# Interface substitutions in a minibinder for a bacterial acetyltransferase

The starting design, an 84-residue minibinder, lay with three helices against a bacterial protein from the acetyltransferase group that includes N-acetylases of ribosomal proteins.

Target sequence: MKIHHIAIWTFQLEEMKEFYTRYFNGSSNEKYINPKKGFESYFLHFDEGTDLELMSRTDIQNTPIEENRLGLTHFAFAFDSQEAVLRQTERLRTAGYTIAGEPRTSGDGYFESVVLDPDGNRIECVFRA

Starting binder sequence: QYMSDKELVALYKRYRRQAKELQQKVASGDSGNAEKDRAAARQLRQQAAEVYRQLLIRWQQKADNGEDDSDTQELLRLLGYYNQ

Here is the predicted structure of the unmutated complex.
Amino acid sequence: MKIHHIAIWTFQLEEMKEFYTRYFNGSSNEKYINPKKGFESYFLHFDEGTDLELMSRTDIQNTPIEENRLGLTHFAFAFDSQEAVLRQTERLRTAGYTIAGEPRTSGDGYFESVVLDPDGNRIECVFRA
Amino acid sequence: QYMSDKELVALYKRYRRQAKELQQKVASGDSGNAEKDRAAARQLRQQAAEVYRQLLIRWQQKADNGEDDSDTQELLRLLGYYNQ
């Protein structure tokens, strides 16, 4: 059994879709639109692993994302080398995104950085030999 | 003051375009103050998000009222215009 996908609520639907497709090589399906439910979504596919669903709905609450809130804290994209993590981190920094954690080796042996997506979700770029 | 759906779509597109221009300025190294320009781009994206939310609410109201017609479909297409 595997995690098929993770879903994120957003009111920055197009910016979020562009972020994951452009910088993390996601492939988007055609936008799903259900006006009666006040709902739109994209389903993003990646070469391997879990898909990402981005969703908007009229009734979601625009609550600021805080690092220490109860619930999902982050998810991660795996890279093939320390150099790939470094290049991705610099690519995102120069593109104007926030680097919330500089590349470093964690206590559990991952070489990782943390970036924020357009809504402030924490995204890890990780490598483990 | 009330704005029409087409006026809100134009405002949404303008905020997104302005945010992209600032982000491109930072990415190309043409920014005199990169952190200030990044913050301005984030603020413009947030303003676009607020307009997007209002458009989504309006279209839901039209669908609830049985106004799910060609005009509603055109407005939904206008929001997706920048996906291509």

Helix 1 paired R16 and K20 with the target's acidic E15 and E18, and set Q23 and A27 against target A95. Helix 2 ran from target F11 across E40 and T58 to P35 and K36, while helix 3 touched target I33. All structures here were modelled, and every binding outcome is a prediction drawn from them rather than a measurement. Each step substituted binder residues in the parent, the best design up to that point.

## Helix 2 and its flanking contacts

The first step was Q46E+A63L. Q46 had grazed target N62, and A63 had rested on target P35 and K36. The pair was predicted to be highly detrimental to binding. No reliable pose emerged; leucine may have been too bulky, or the added charge unwelcome.

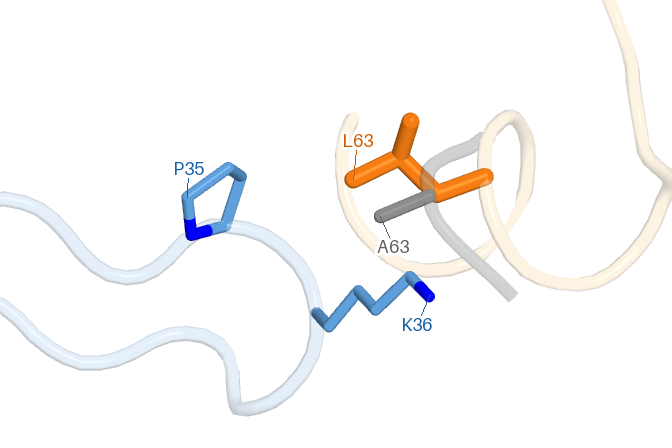
A63L beside target P35 and K36, with the old side chain gray, the new one orange and target residues blue. Only one of the repeated predictions is pictured each time, with dashes for its possible hydrogen bonds; the text goes by what most predictions agree on, which may be fewer bonds.

K20R+A63V changed the same alanine and the lysine paired with target E18. The modelled interaction was weaker than the parent's. V63 preserved the alanine's contacts, but R20 found no steady partner, suggesting that positive charge alone did not secure the salt bridge.

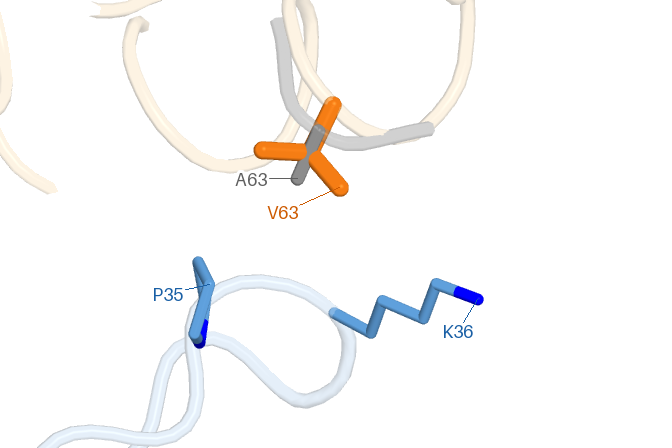
A63V beside target P35 and K36.

R16N+Y52S replaced the arginine bridging target E15 and E18, and the tyrosine that hydrogen-bonded to target E40 while touching F11, L13 and S56. It rendered the binder far less sticky in the prediction, with no dependable pose. Asparagine cannot form salt bridges, and serine was probably too short to reach the glutamate.

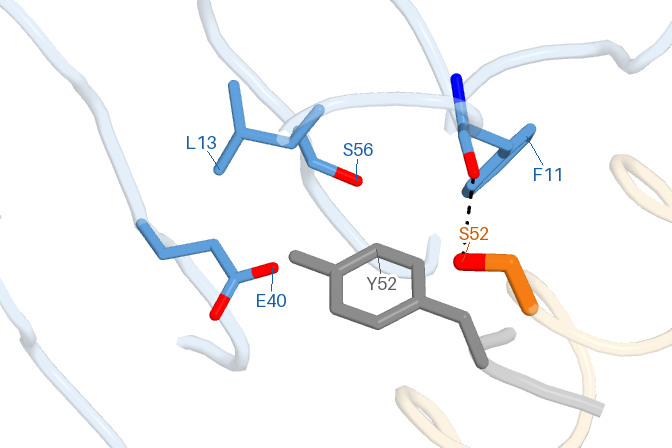
Y52S among target F11, L13, E40 and S56.

For R53K+A63Q, at residues lying against target F11 and P35/K36 respectively, binding was expected to be weaker than the parent's. K53 still touched target F11 and gained a hydrogen bond to the backbone of target I60, but Q63 lost target K36. As with valine at 63, binder Q60 also left target K37, hinting that larger residues displaced this end of the helix.

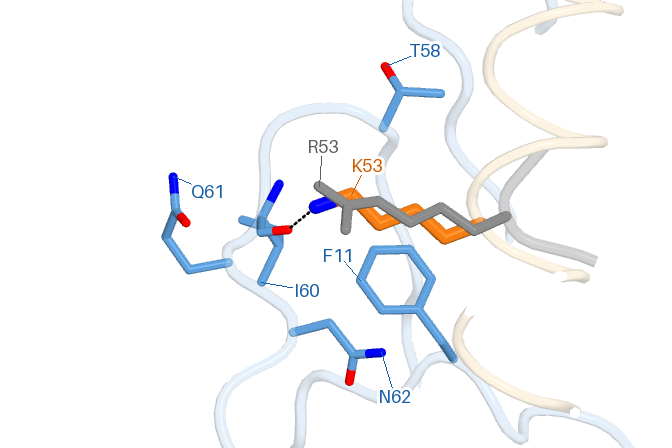
R53K with target F11, T58, I60, Q61 and N62.

A49T+G80K enlarged an alanine on target F11 and a glycine that brushed target K31. It was judged likely to harm binding severely, and its placement was uncertain. Threonine may have crowded the ring, or the two lysines repelled each other.

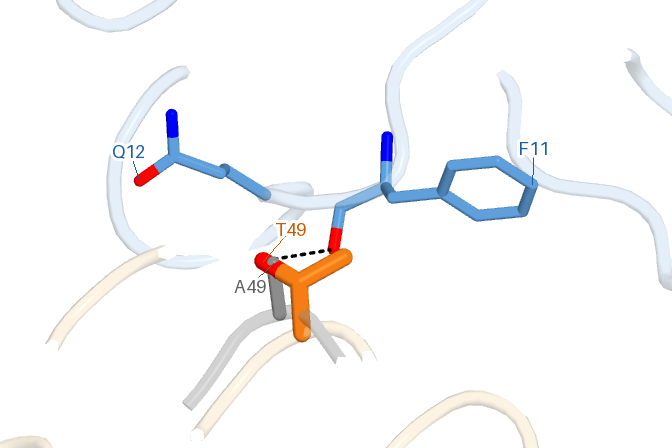
A49T beside target F11 and Q12.

Next came L56D+Q60R. L56 had covered target G38, E40 and S56 through T58, while Q60 had hydrogen-bonded to target T58 and the K36 backbone. The computed interaction was much weaker, without a trustworthy pose. Aspartate plausibly put a poorly solvated charge beside target E40, and arginine approached an already basic patch.

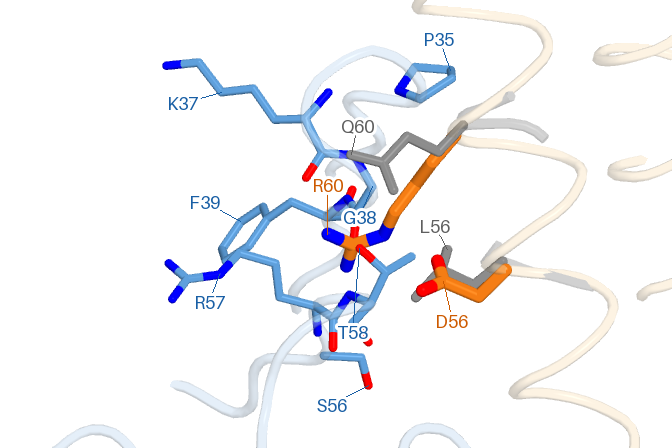
L56D+Q60R laid onto the parent's pose, near target P35, K37, G38, F39, S56, R57 and T58.

In V51A+I57L+D69T, only I57 had steadily touched the target, at T58. The modelled binder became far less sticky and had no well-defined placement. The contacts did not explain so large an effect.

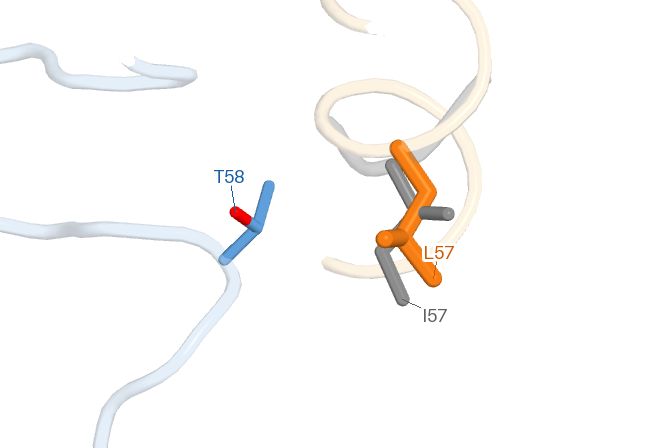
I57L beside target T58.

R38G+R45I+A49Y altered a faint contact with target G96, an arginine lying on target Q12 and E15, and the alanine on target F11. Binding was expected to fall far below the parent's, and no convincing pose was found. Glycine may have loosened the helix, isoleucine lacked charge for an acidic neighbourhood, and tyrosine may not have fitted.

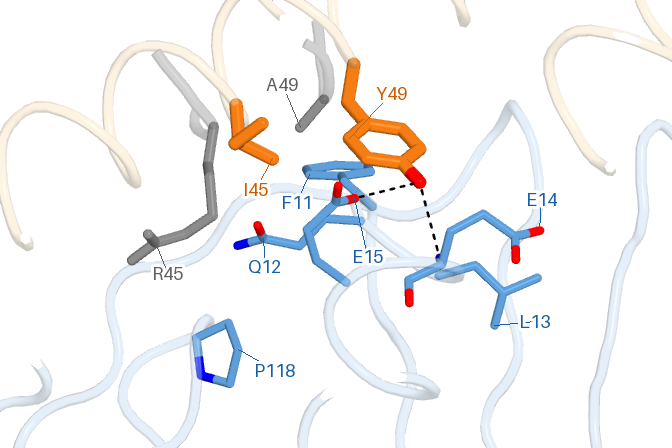
R45I+A49Y near target F11, Q12, L13, E14, E15 and P118.

R53A+L56V+D64S shortened the arginine on target F11, the leucine spanning target G38 to T58, and an aspartate skimming target K36. The combination was predicted to be strongly detrimental, leaving the pose unresolved. Too much contact surface may have been removed at once.

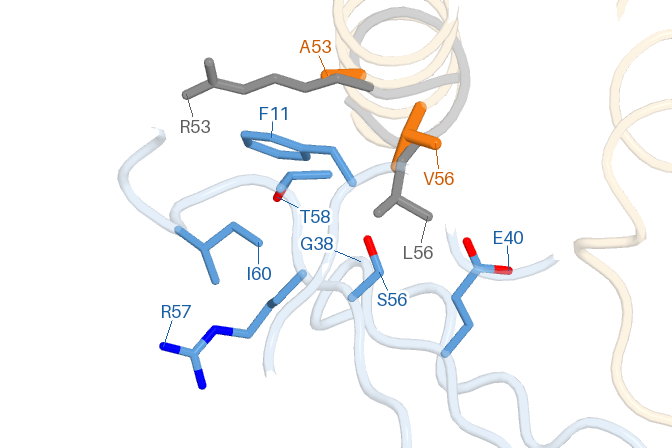
R53A+L56V with target F11, G38, E40, S56, R57, T58 and I60.

R38H+L56V revisited that leucine and the arginine near target G96. The predicted interaction was weaker than the parent's. H38 hydrogen-bonded to the backbone of target T94, A95 and G96, but V56 reached only target G38 and T58, and binder Y52 slipped off target F11. The peripheral gains apparently did not offset thinner central packing.

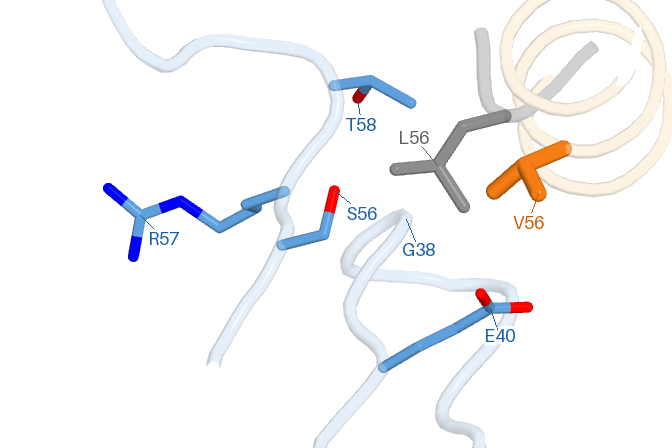
L56V over target G38, E40, S56, R57 and T58.

## The surface around target E40

Y52H+W59A exchanged the tyrosine bonded to target E40 and a tryptophan that barely reached target P35 and E40. It made the modelled binder stickier and became the parent. H52 kept the hydrogen bond without the tyrosine's packing, and A59 only grazed target P35. Elsewhere, the backbone of binder L79 bonded to target K31, and binder Y82 met target E14. Removing bulk may have let helix 3 settle closer, though neither substitution could be credited alone.

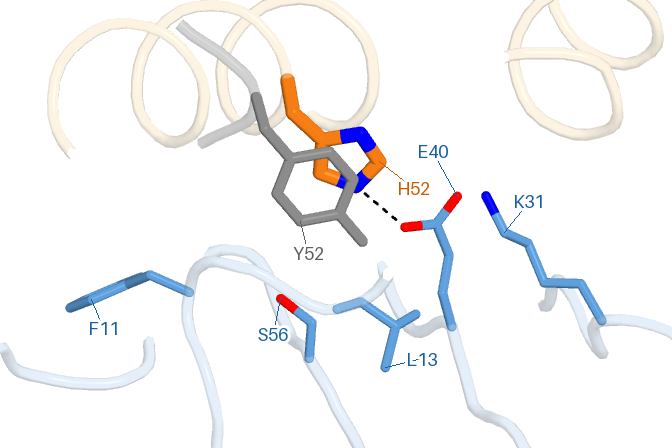
Y52H with target F11, L13, K31, E40 and S56.

In this parent, Q60 hydrogen-bonded to target T58 and D64 formed a salt bridge with target K36. For Q60D+D64Y, binding was expected to be much weaker, and no credible pose was obtained. Tyrosine removed the charge pair, and the shorter aspartate may have missed the threonine.

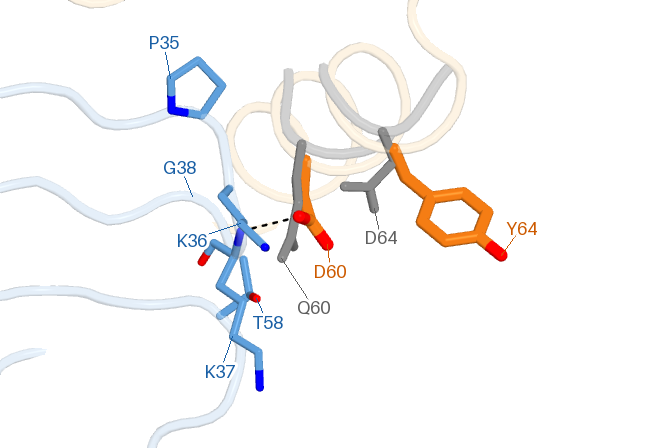
Q60D+D64Y near target P35, K36, K37, G38 and T58.

Q23E+L56F changed the glutamine bonded to the backbone of target A95 and the leucine on target G38, E40 and T58. It was predicted to be very detrimental. F56 additionally reached target I33 and F39, but E23 disengaged, and binder K20, A27 and A49 lost contacts. Glutamate cannot donate glutamine's hydrogen bond, and the larger ring may have tilted the binder.

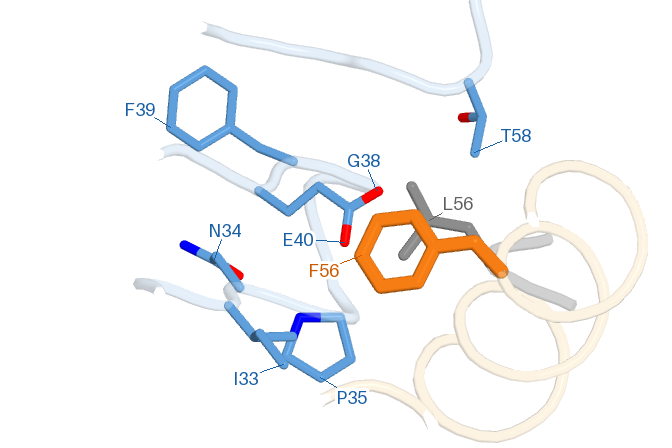
L56F among target I33, N34, P35, G38, F39, E40 and T58.

A59V+L79I involved the alanine grazing target P35 and the leucine whose backbone bonded to target K31. The computed interaction roughly matched the parent's, and the parent was kept. V59 packed on target P35, and I79 added target I33 while retaining the backbone bond. Extra packing at this edge seemed to offer little.

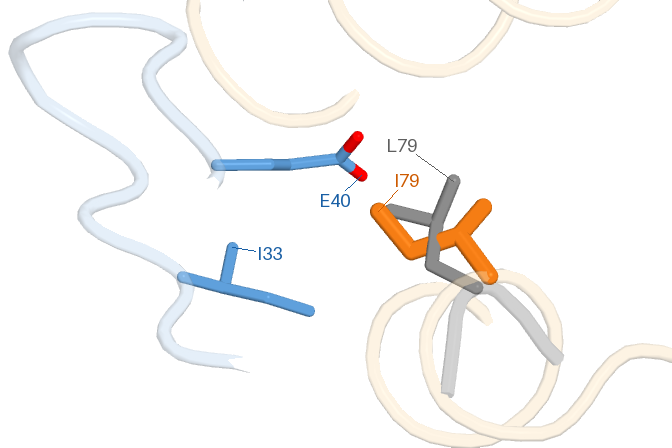
L79I near target I33 and E40.

H52L+D64S replaced the binder's partners for target E40 and K36. It left the binder far less sticky in the model, with no settled pose. Neither polar pairing could persist in its old form, which probably contributed.

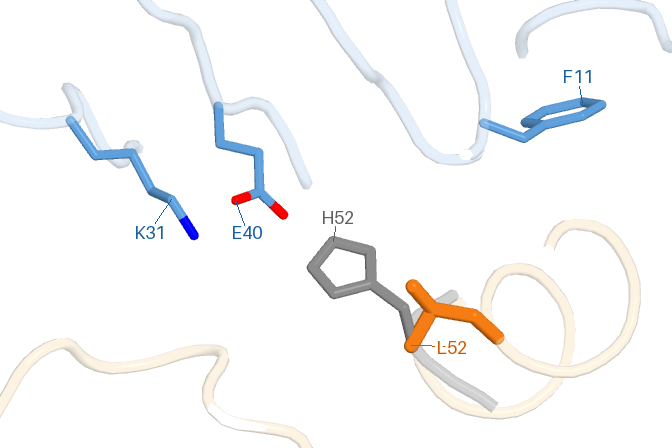
H52L near target F11, K31 and E40.

For K20Y+H52R+A63Q, at the contacts with target E18, E40 and P35/K36 respectively, binding was expected to be far weaker. The complex could not be modelled reliably. Tyrosine forfeited a salt bridge, and arginine, although complementary to glutamate, may have fitted poorly beside target K31.

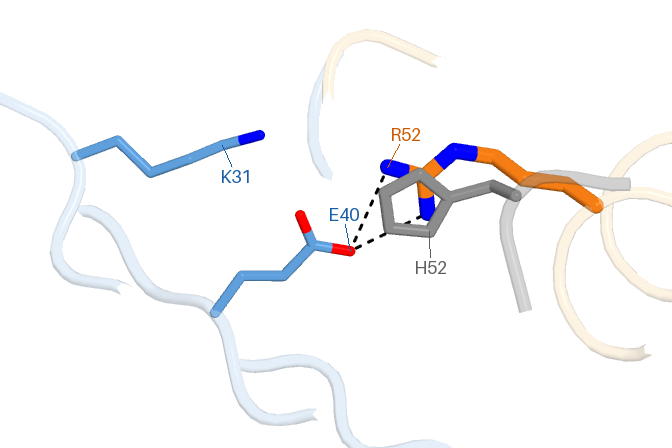
H52R near target K31 and E40.

## The edges at target F11 and P35

Q46L+A49G+D69T changed the alanine on target F11 and two residues without steady target contacts. It was predicted to benefit binding and was carried forward. L46 brushed target F11 and N62, G49 barely met that F11, and T69 packed on target P35. Binder H52 gained packing on target L13 and E40, and binder Q73 on target I33, although the contacts of binder L79 and Y82 lapsed. Glycine may have allowed a closer approach. D69T had also appeared in a much poorer variant, so its own contribution remained uncertain.

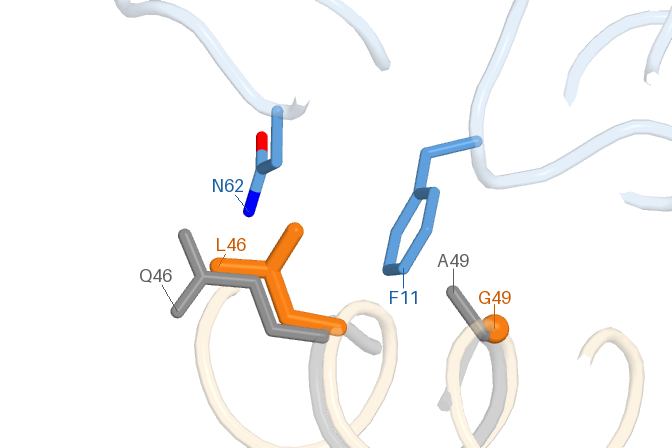
Q46L+A49G beside target F11 and N62.

## What the target favored

This variant, carrying Q46L+A49G+Y52H+W59A+D69T, was the best overall, with a confidently modelled interface and far stronger predicted binding than the start.

Final binder sequence: QYMSDKELVALYKRYRRQAKELQQKVASGDSGNAEKDRAAARQLRLQAGEVHRQLLIRAQQKADNGEDTSDTQELLRLLGYYNQ

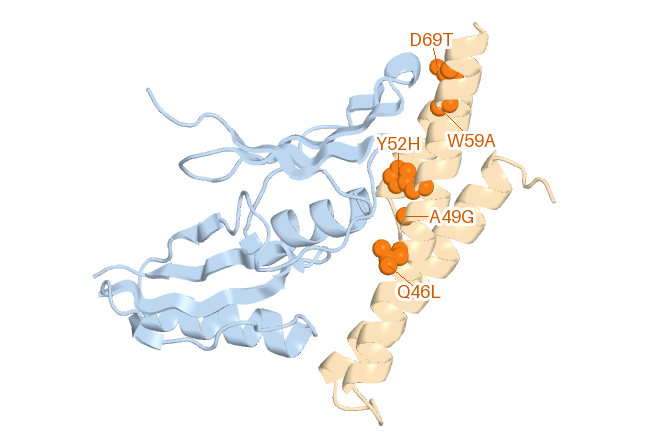
The final complex, with the target pale blue, the binder pale orange and side chains that differ from the start as orange spheres.

Because substitutions always came in groups, preferences at single positions were inferences. The predictions favored a helix 2 with histidine at 52 bonding to target E40, leucine at 56 covering target G38 and T58, and glutamine at 60 bonding to target T58 and the K36 backbone. Binder R53 and I57 supported this core at target F11 and T58. On helix 1, the predictions favored keeping basic R16 and K20 against target E15 and E18, and the donor Q23 at target A95. Helix 3 contributed packing on target I33 and P35 through positions 69, 73, 76 and 77.

Small residues were favored at binder positions 49 and 63, and alanine or valine suited 59. The changes to avoid, on these predictions, were added bulk at 49 or 63, acidic residues at 23, 56 or 60, a smaller or aromatic residue at 56, and serine, leucine or arginine at 52.